Interviewer: The target is a DUF4352 domain-containing protein from Nonomuraea.

Target sequence: MGGALTLQGTDPALKVSVTLNRVINPATPASDFLKPQSGNKLAAVEITLTNAGQAVYTDAPTTGAWLIDAEGRQYRFSLSNVTEGQSFGGTVTVNAGDSRKGVIVFEVPEAVRLTTFQFGLNYGIASQKGEWTLS

Starting minibinder: SPSAEERREYRATLRDLGKMRKLFRREGLSEAFFMEVAKEQVILFLARFPGFEPSLRPFLDAADAAQ

Here is the predicted structure of the unmutated complex.
Amino acid sequence: MGGALTLQGTDPALKVSVTLNRVINPATPASDFLKPQSGNKLAAVEITLTNAGQAVYTDAPTTGAWLIDAEGRQYRFSLSNVTEGQSFGGTVTVNAGDSRKGVIVFEVPEAVRLTTFQFGLNYGIASQKGEWTLS
Amino acid sequence: SPSAEERREYRATLRDLGKMRKLFRREGLSEAFFMEVAKEQVILFLARFPGFEPSLRPFLDAADAAQ
């Protein structure tokens, strides 16, 4: 947690430094409309994406993210918003040298032990994945 | 009815889906896989702008049929 990894996109010239700023577990639903189902909770990660390449970076970062639990089970994003931070809002466009920060939200079982955040560029299709251990 | 800002976001989303399709083709990835990933992007957009659901229903239906 707190570390930065520089990931490569589908084009090797695309390089993005991804920092896991914090893990929010549990995270607080921002509205009653999309509350987690009974037996579940929200968890979220906040990351910063810094374009370390020379070309413009366009992506939907939420679609490239997974949480992984101690049993190896993978979780995809939830549409819920949380009070602890703002989502990326879909597609981002980040000029060379610039950064964008956002929160990605997941719905997970209340008792789960989350161990890994995994992220890949280009809507998750880039072959290189970054992994961060969640203590 | 949608605001000027909302219409601009919609057009930007369509443009981004087009760019994504080109990327998938360049990478040799199937149309079905493109539709699966693109559906996630559309769902994220509709969470912000639900009034565009009728405009994007044909896309969502095509994405579901491609599965």
């Amino acid at each position: 947690m707190g570390g930065a990894l520089t990931l490569q996109g589908t084009d090797p010239a695309l390089k993005v430094s991804v920092t896991l700023n914090r893990v929010i577990n549990p995270a607080t639903p921002a509205s009653d409309f999309l509350k987690p189902q009974s037996g579940n909770k929200l968890a979220a990660v906040e990351i910063t994406l810094t374009n370390a390449g020379q070309a413009v970076y366009t992506d939907a970062p939420t679609t490239g993210a997974w949480l992984i639990d101690a049993e190896g089970r993978q979780y995809r994003f939830s549409l819920s918003n949380v009070t602890e931070g703002q989502s990326f809002g879909g597609t981002v466009t980040v000029n060379a040298g610039d950064s964008r920060k956002g929160v990605i939200v997941f719905e997970v079982p209340e008792a789960v032990r989350l161990t890994t955040f995994q992220f890949g560029l280009n809507y998750g299709i880039a072959s290189q994945k970054g992994e961060w251990t969640l203590s | 009815s949608p605001s000027a800002e909302e219409r601009r976001e919609y057009r930007a989303t369509l443009r981004d889906l087009g760019k994504m399709r080109k990327l998938f083709r360049r990478e040799g990835l199937s149309e079905a896989f493109f539709m699966e990933v693109a559906k996630e992007q559309v769902i994220l957009f509709l969470a912000r702008f639900p009034g565009f659901e009728p405009s994007l229903r044909p896309f969502l239906d095509a994405a579901d049929a491609a599965q």

Every structure and binding outcome here is a computational prediction, not a measurement.

The first variant is E40I. In helix 2 of the binder, Glu40 forms a salt bridge with target Arg76 and lies against target Phe77. What does isoleucine do?

Designer: Predicted binding is reduced, and the model cannot place the binder reliably. The lost charge may contribute, or isoleucine, which branches close to the backbone, may fit this helical site poorly.

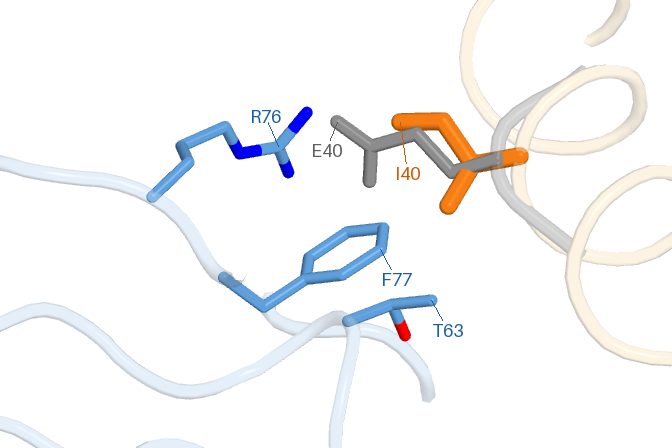
E40I near target Thr63, Arg76 and Phe77, with the old side chain gray, the new one orange and target residues blue. Dashes in these pictures mark polar contacts in a single prediction; the discussion ignores those that don't recur across predictions.

Interviewer: Further along that helix, Ala47 only grazes target Leu79. How about A47L?

Designer: It reduces predicted binding and leaves the docking uncertain. Pairing leucines can add hydrophobic contact, but there may be too little room here for the larger side chain.

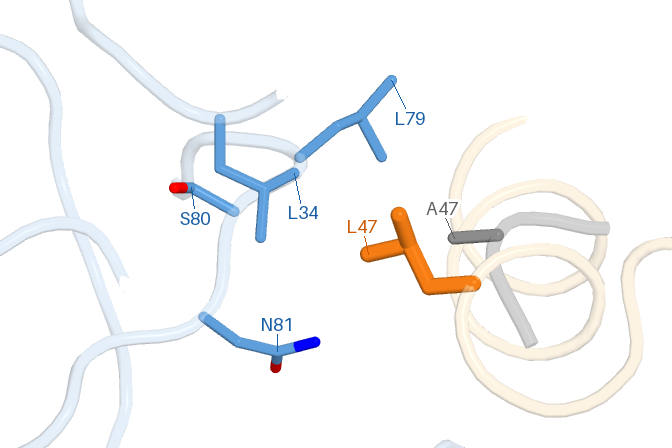
A47L with target Leu34, Leu79, Ser80 and Asn81.

Interviewer: In the binder's helix 1, Met20 rests against target Tyr123. What happens with M20T?

Designer: Predicted binding is greatly reduced, and no dependable complex emerges. Methionine is long and flexible enough to mold itself to an aromatic ring, whereas the shorter, more polar threonine probably cannot reach or cover it.

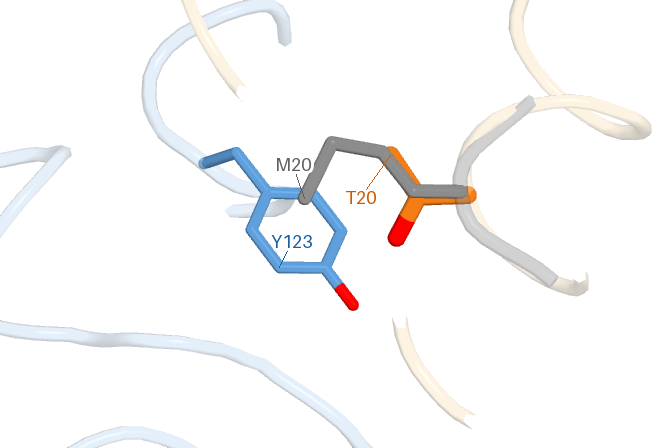
M20T laid onto the earlier design's pose, beside target Tyr123.

Interviewer: On the same helix, Glu27 touches target Thr10. What comes of E27F?

Designer: A large reduction in predicted binding. The placement is too uncertain to read new contacts, but a bulky, nonpolar ring may be a poor neighbor for that small, polar loop residue.

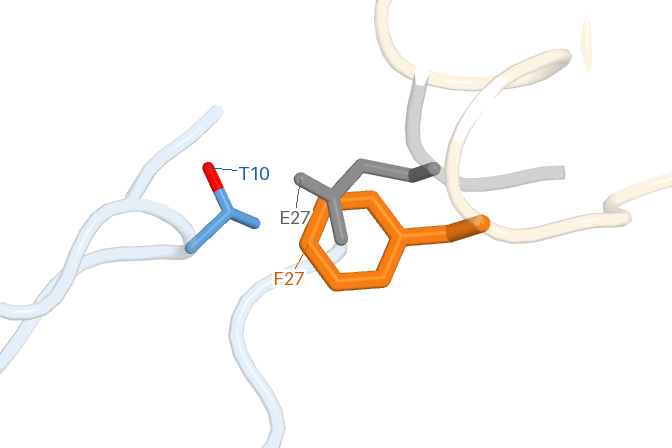
E27F next to target Thr10.

Interviewer: Binder Asp16, also in helix 1, sits against target Thr91 and hydrogen-bonds to it. And D16Q?

Designer: Predicted binding is essentially unchanged, so the starting design remains the current lead. Gln16 still touches Thr91 but loses the hydrogen bond, which suggests that neither that bond nor the negative charge is essential in this design.

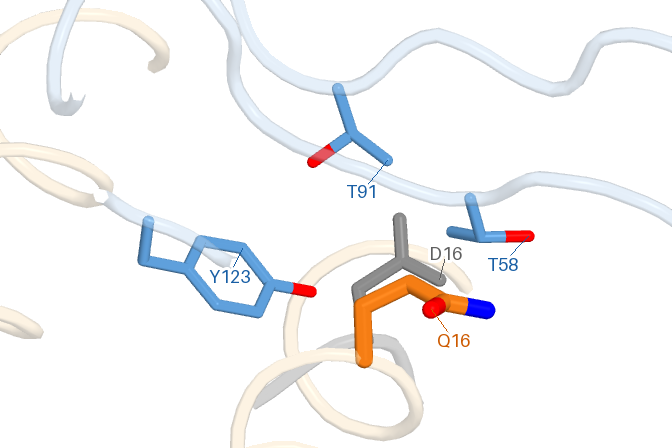
D16Q among target Thr58, Thr91 and Tyr123.

Interviewer: Target Thr91 also has a hydrogen bond with Gln41, in the binder's helix 2. How does Q41D fare?

Designer: It greatly improves predicted binding and becomes the current lead. Asp41 bonds to the backbone of Thr91 as well as its side chain. Elsewhere, binder Val37 gains contact with target Tyr123, while binder Arg48 loses its hydrogen bond to the backbone of target Gly89. The shorter side chain probably puts its polar end at a better distance from the loop carrying Thr91.

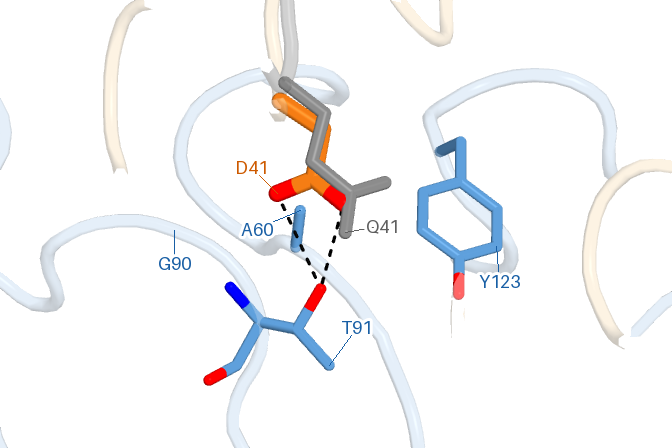
Q41D with target Ala60, Gly90, Thr91 and Tyr123.

Interviewer: With binder Asp41 holding the backbone and side chain of target Thr91, what does D41H do?

Designer: Predicted binding is reduced, so aspartate stays. His41 keeps the side-chain bond but loses the backbone one. Binder Asp16 bonds to Thr91 instead of resting against it, and binder Arg48 regains its bond to target Gly89, but binder Leu23 and Val37 part from target Asn122 and Tyr123, respectively. The ring may be too bulky for a close approach to the backbone.

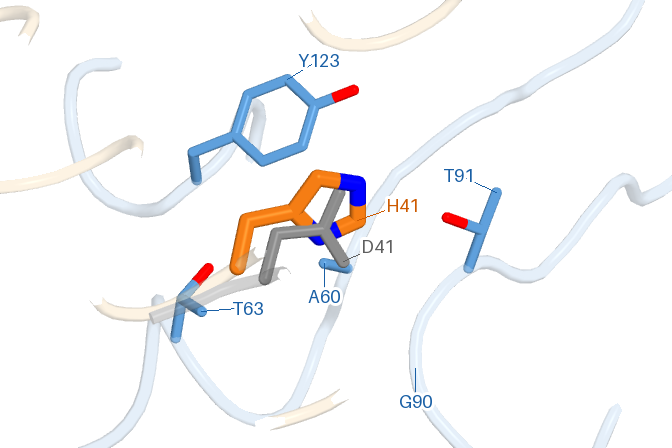
D41H with target Ala60, Thr63, Gly90, Thr91 and Tyr123.

Interviewer: Ala4, early in the binder's helix 1, has no lasting contact with the target. What about A4D?

Designer: Predicted binding is sharply reduced. Asp4 makes no lasting contact either, and the only loss is between binder Leu23 and target Asn122. The contacts don't explain so large an effect, though aspartate generally supports a helix less well than alanine.

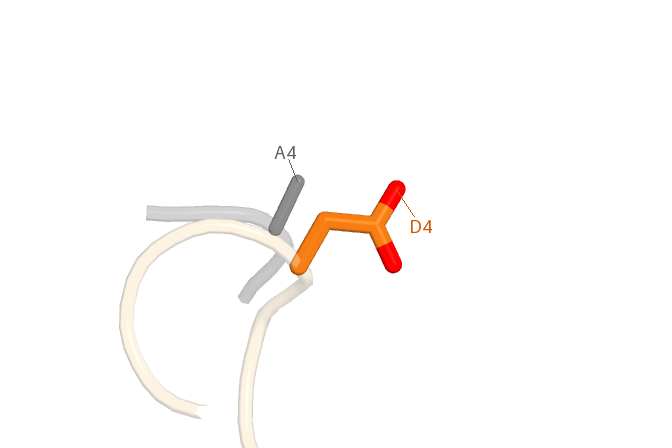
A4D, with no target residue close enough to be drawn.

Interviewer: Leu29, in the loop between binder helices 1 and 2, leans on target Ile125. How does L29K compare?

Designer: Predicted binding is improved, and the current lead now carries L29K/Q41D. Lys29 still touches Ile125. Binder Phe24 gains contact with target Tyr123 and binder Glu27 with Ile125, while binder Val37 leaves Tyr123. Plausibly, lysine's carbon chain preserves the packing while its charged tip faces water, letting helix 1 settle closer to the target.

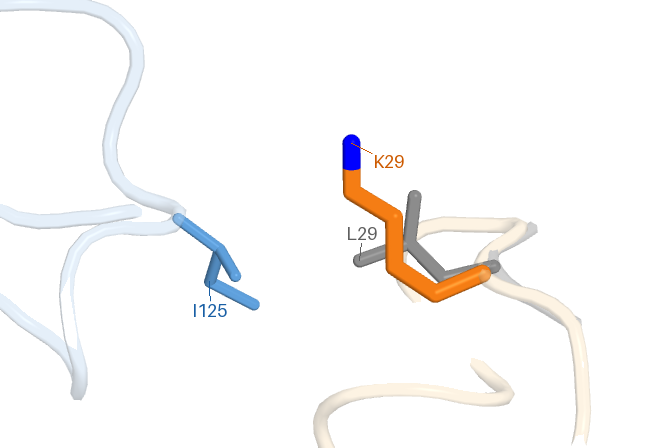
L29K beside target Ile125.

Interviewer: Binder Phe24 in helix 1 now meets target Tyr123 and Ile125. What follows from F24W?

Designer: The mutation strongly reduces predicted binding, and the binder has no convincing placement. Tryptophan is also aromatic, so the likely difficulty is fitting its larger ring system into a space that suits phenylalanine.

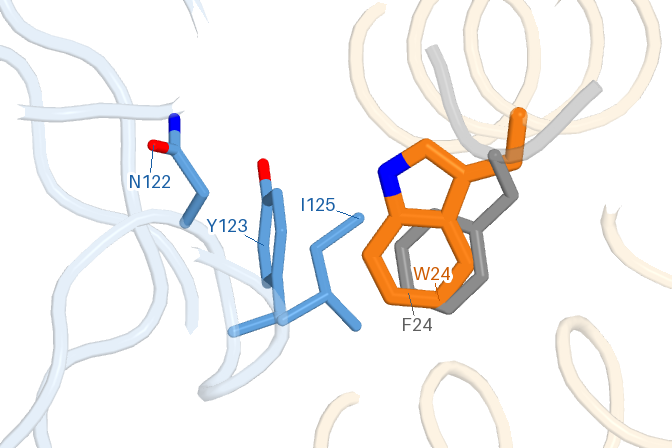
F24W laid onto the earlier design's pose, with target Asn122, Tyr123 and Ile125.

Interviewer: Back to binder Glu40, with its salt bridge to target Arg76 and its contact with target Phe77. What does E40L give?

Designer: About the same predicted binding, so the current lead keeps glutamate. Leu40 lies against Arg76 and Phe77 without the salt bridge. Binder Asp41 loses its bond to the backbone of target Thr91, and binder Leu44 its contact with target Gly89. Packing can apparently stand in for the charge pair. That points to shape as isoleucine's problem, although E40I is a variant of the starting design.

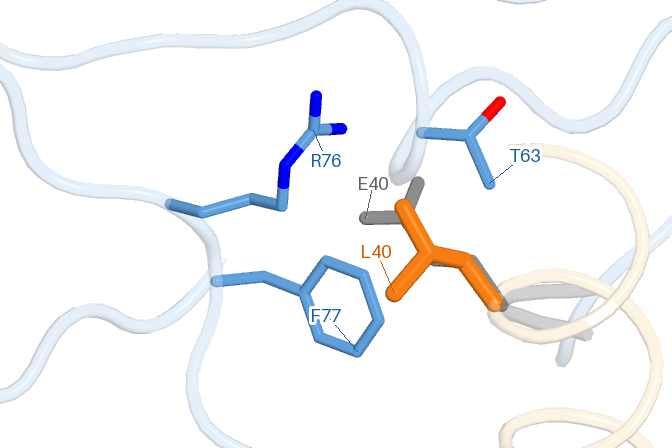
E40L near target Thr63, Arg76 and Phe77.

Interviewer: Leu44, in binder helix 2, nestles among target Thr62, Phe77, Gly89 and Gly90. What is the effect of L44F?

Designer: Predicted binding is greatly reduced, with no trustworthy arrangement of the complex. Glycines let a side chain come very close to the target's backbone, and a rigid ring may be too wide for such a snug site.

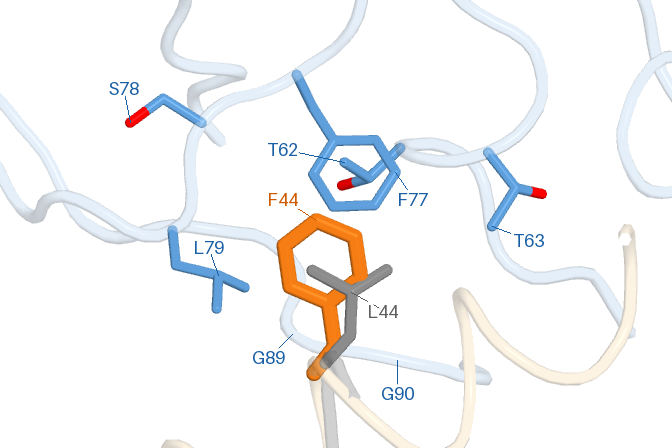
L44F laid onto the earlier design's pose, with target residues including Thr62, Phe77, Gly89 and Gly90.

Interviewer: And L44N, which puts a polar residue of similar shape into the place between those same target residues?

Designer: Again the reduction in predicted binding is large, and the docking is unresolved. Asparagine's amide would probably have to shed water without finding good hydrogen-bond partners, while giving up leucine's hydrophobic contact.

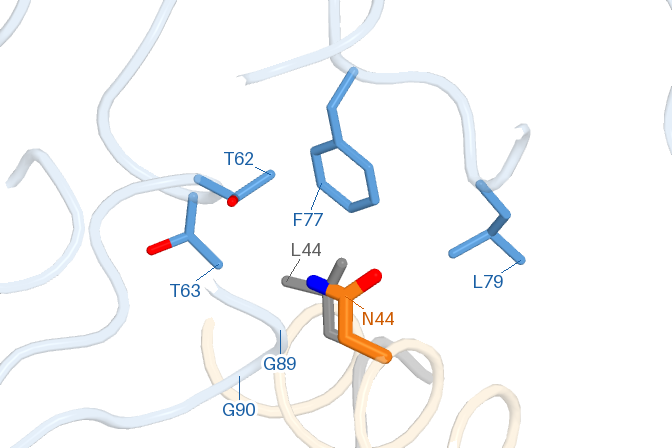
L44N laid onto the earlier design's pose, with target residues including Thr62, Phe77, Gly89 and Gly90.

Interviewer: In the current lead, binder Asp16 simply rests against target Thr91. How does D16L turn out?

Designer: It reduces predicted binding severely, leaving no reliable contacts to inspect. Since glutamine is tolerated in the starting design, this position seems to need polarity more than charge, perhaps because the hydroxyls of target Thr91 and Tyr123 are nearby.

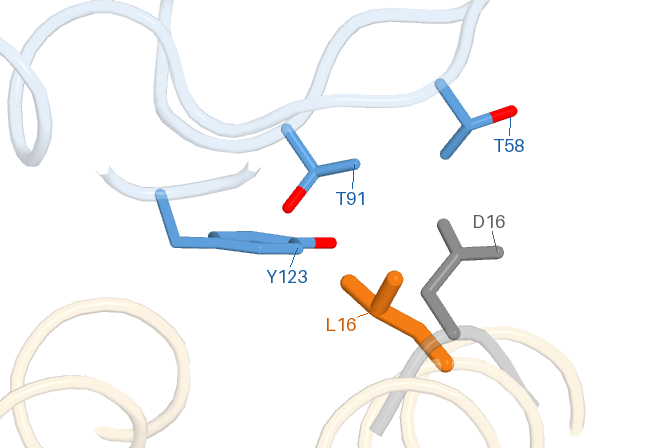
D16L among target Thr58, Thr91 and Tyr123.

Interviewer: Asp61, in the binder's helix 3, makes no consistent contact with the target. What about D61E?

Designer: Predicted binding is effectively unchanged, and the mutation is not kept. Glu61 doesn't engage the target either, and retaining the charge away from the interface probably disturbs little.

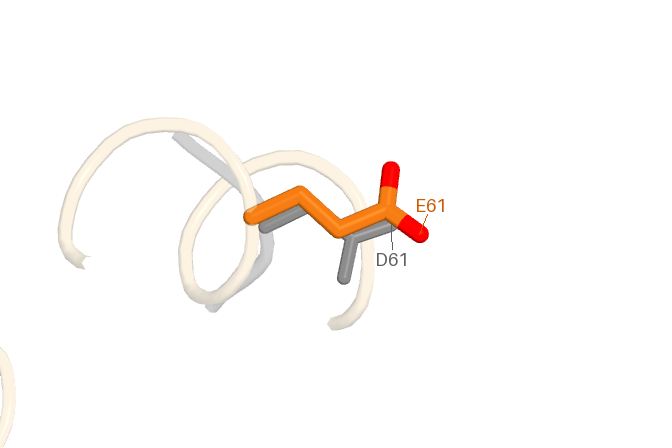
D61E, with no target residue near enough to be shown.

Interviewer: Binder Asp41 still bonds to the backbone and side chain of target Thr91. What does D41H do now that the binder has Lys29?

Designer: Here too, predicted binding is reduced. His41 bonds only to the side chain of Thr91. Binder Asp16 gains a hydrogen bond to Thr91, but binder Lys29 lets go of target Ile125, and binder Leu44 of target Gly89 and Gly90. Losing the backbone bond in both settings supports the idea that histidine fits this loop less well.

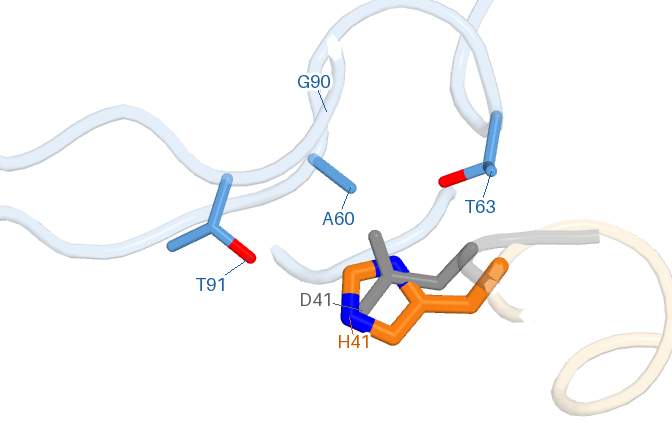
D41H with target Ala60, Thr63, Gly90 and Thr91.

Interviewer: Starting from that same aspartate and its bonds to target Thr91, what happens with D41N?

Designer: This improves predicted binding, and the variant becomes the current lead. Asn41 keeps the backbone and side-chain bonds to Thr91. Binder Asp16 now hydrogen-bonds to target Thr91 and Tyr123, and also lies against that tyrosine. Asparagine has aspartate's reach without its charge, so it may ease repulsion with Asp16. Across the variants at position 41, a short polar side chain seems to matter more than a negative one.

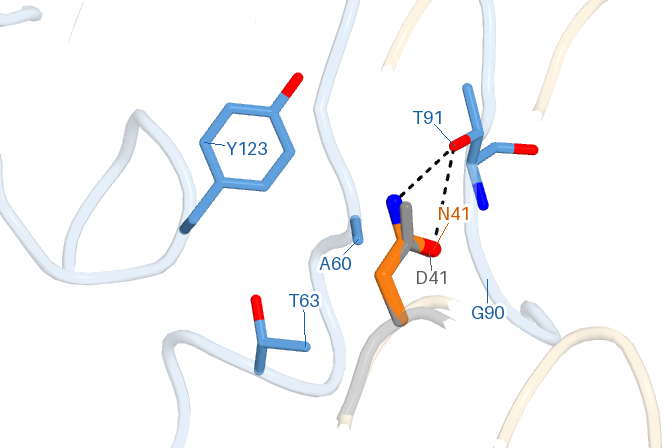
D41N with target Ala60, Thr63, Gly90, Thr91 and Tyr123.

Interviewer: Binder Leu44 remains in contact with target Thr62, Phe77, Gly89 and Gly90. How does L44Q do?

Designer: Predicted binding is much reduced, and the model settles on no clear binding mode. Glutamine is longer and more flexible than asparagine yet also fares badly, which suggests that the site disfavors a polar amide at either length.

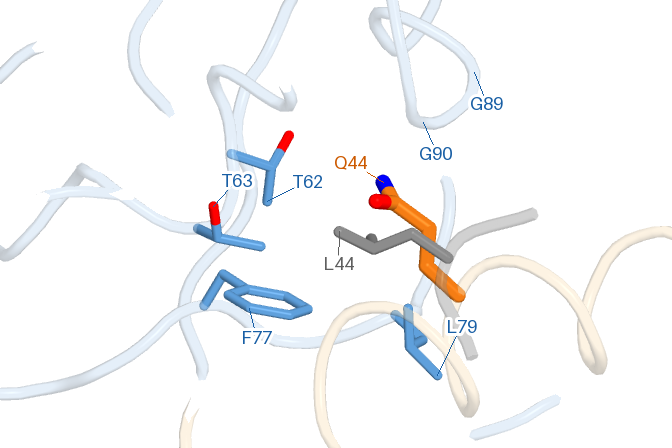
L44Q with target Thr62, Thr63, Phe77, Leu79, Gly89 and Gly90.

Interviewer: And L44Y, replacing that leucine against the same patch of the target?

Designer: It brings a steep reduction in predicted binding, with the binder's position left in doubt. Tyrosine probably shares phenylalanine's trouble with bulk, and it adds a hydroxyl that needs a partner. Leucine stays.

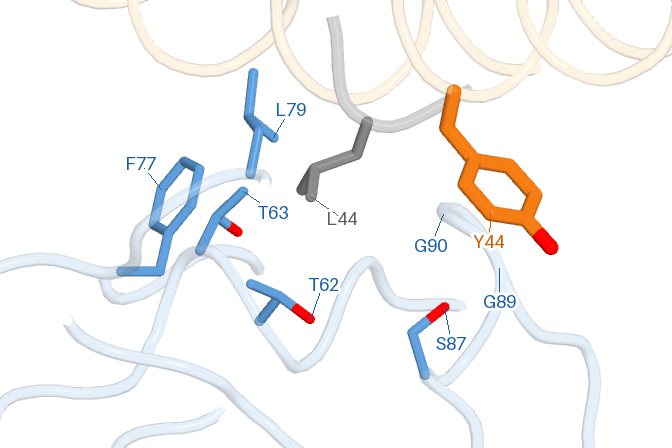
L44Y with target residues including Thr62, Phe77, Ser87, Gly89 and Gly90.

Interviewer: Which design is best overall?

Designer: The one carrying L29K/Q41N, with position 41 reached by way of aspartate. Its predicted binding is greatly improved over the start, and its interface is modelled with confidence.

Final sequence: SPSAEERREYRATLRDLGKMRKLFRREGKSEAFFMEVAKENVILFLARFPGFEPSLRPFLDAADAAQ

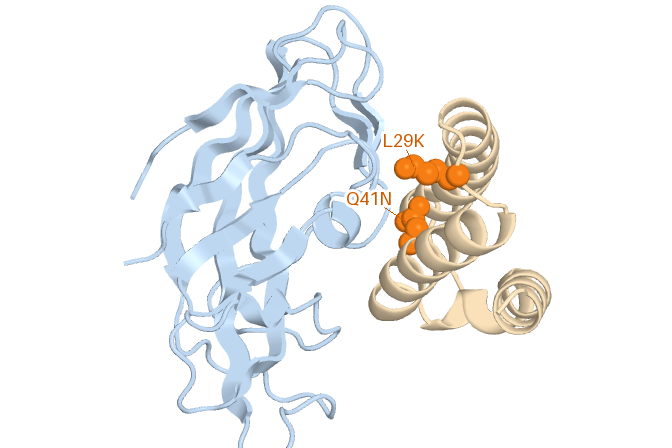
The whole final complex, with the target pale blue, the binder pale orange and the side chains changed by L29K/Q41N as orange spheres.

Interviewer: What does this target want from a binder?

Designer: Around target Thr91, the predictions favor polar side chains. Binder position 41 does best with a short one that bonds to the threonine's backbone and side chain: asparagine first, then aspartate, ahead of glutamine or histidine. Position 16 accepts aspartate or glutamine, but not leucine.

Around target Tyr123 and Ile125, they favor well-fitted hydrophobic packing, with methionine at binder position 20 and phenylalanine at 24. Binder Leu23 and Phe33 also touch this patch, though no variant tests them. Nearby, the binder does better with lysine than leucine at 29, and with glutamate than phenylalanine at 27.

Beside target Phe77 and the glycine-rich loop, the predictions strongly favor leucine at binder position 44 over aromatic rings or amides. Position 40 can meet target Arg76 with glutamate or leucine, while isoleucine is disfavored. Binder Ile43, also untested, covers target Leu79, and alanine is preferred to leucine at neighboring position 47.

Overall, the predictions argue against adding bulk at binder positions 24, 44 and 47, shortening Met20 to threonine, or assuming that a position outside the interface, such as Ala4, is free to change.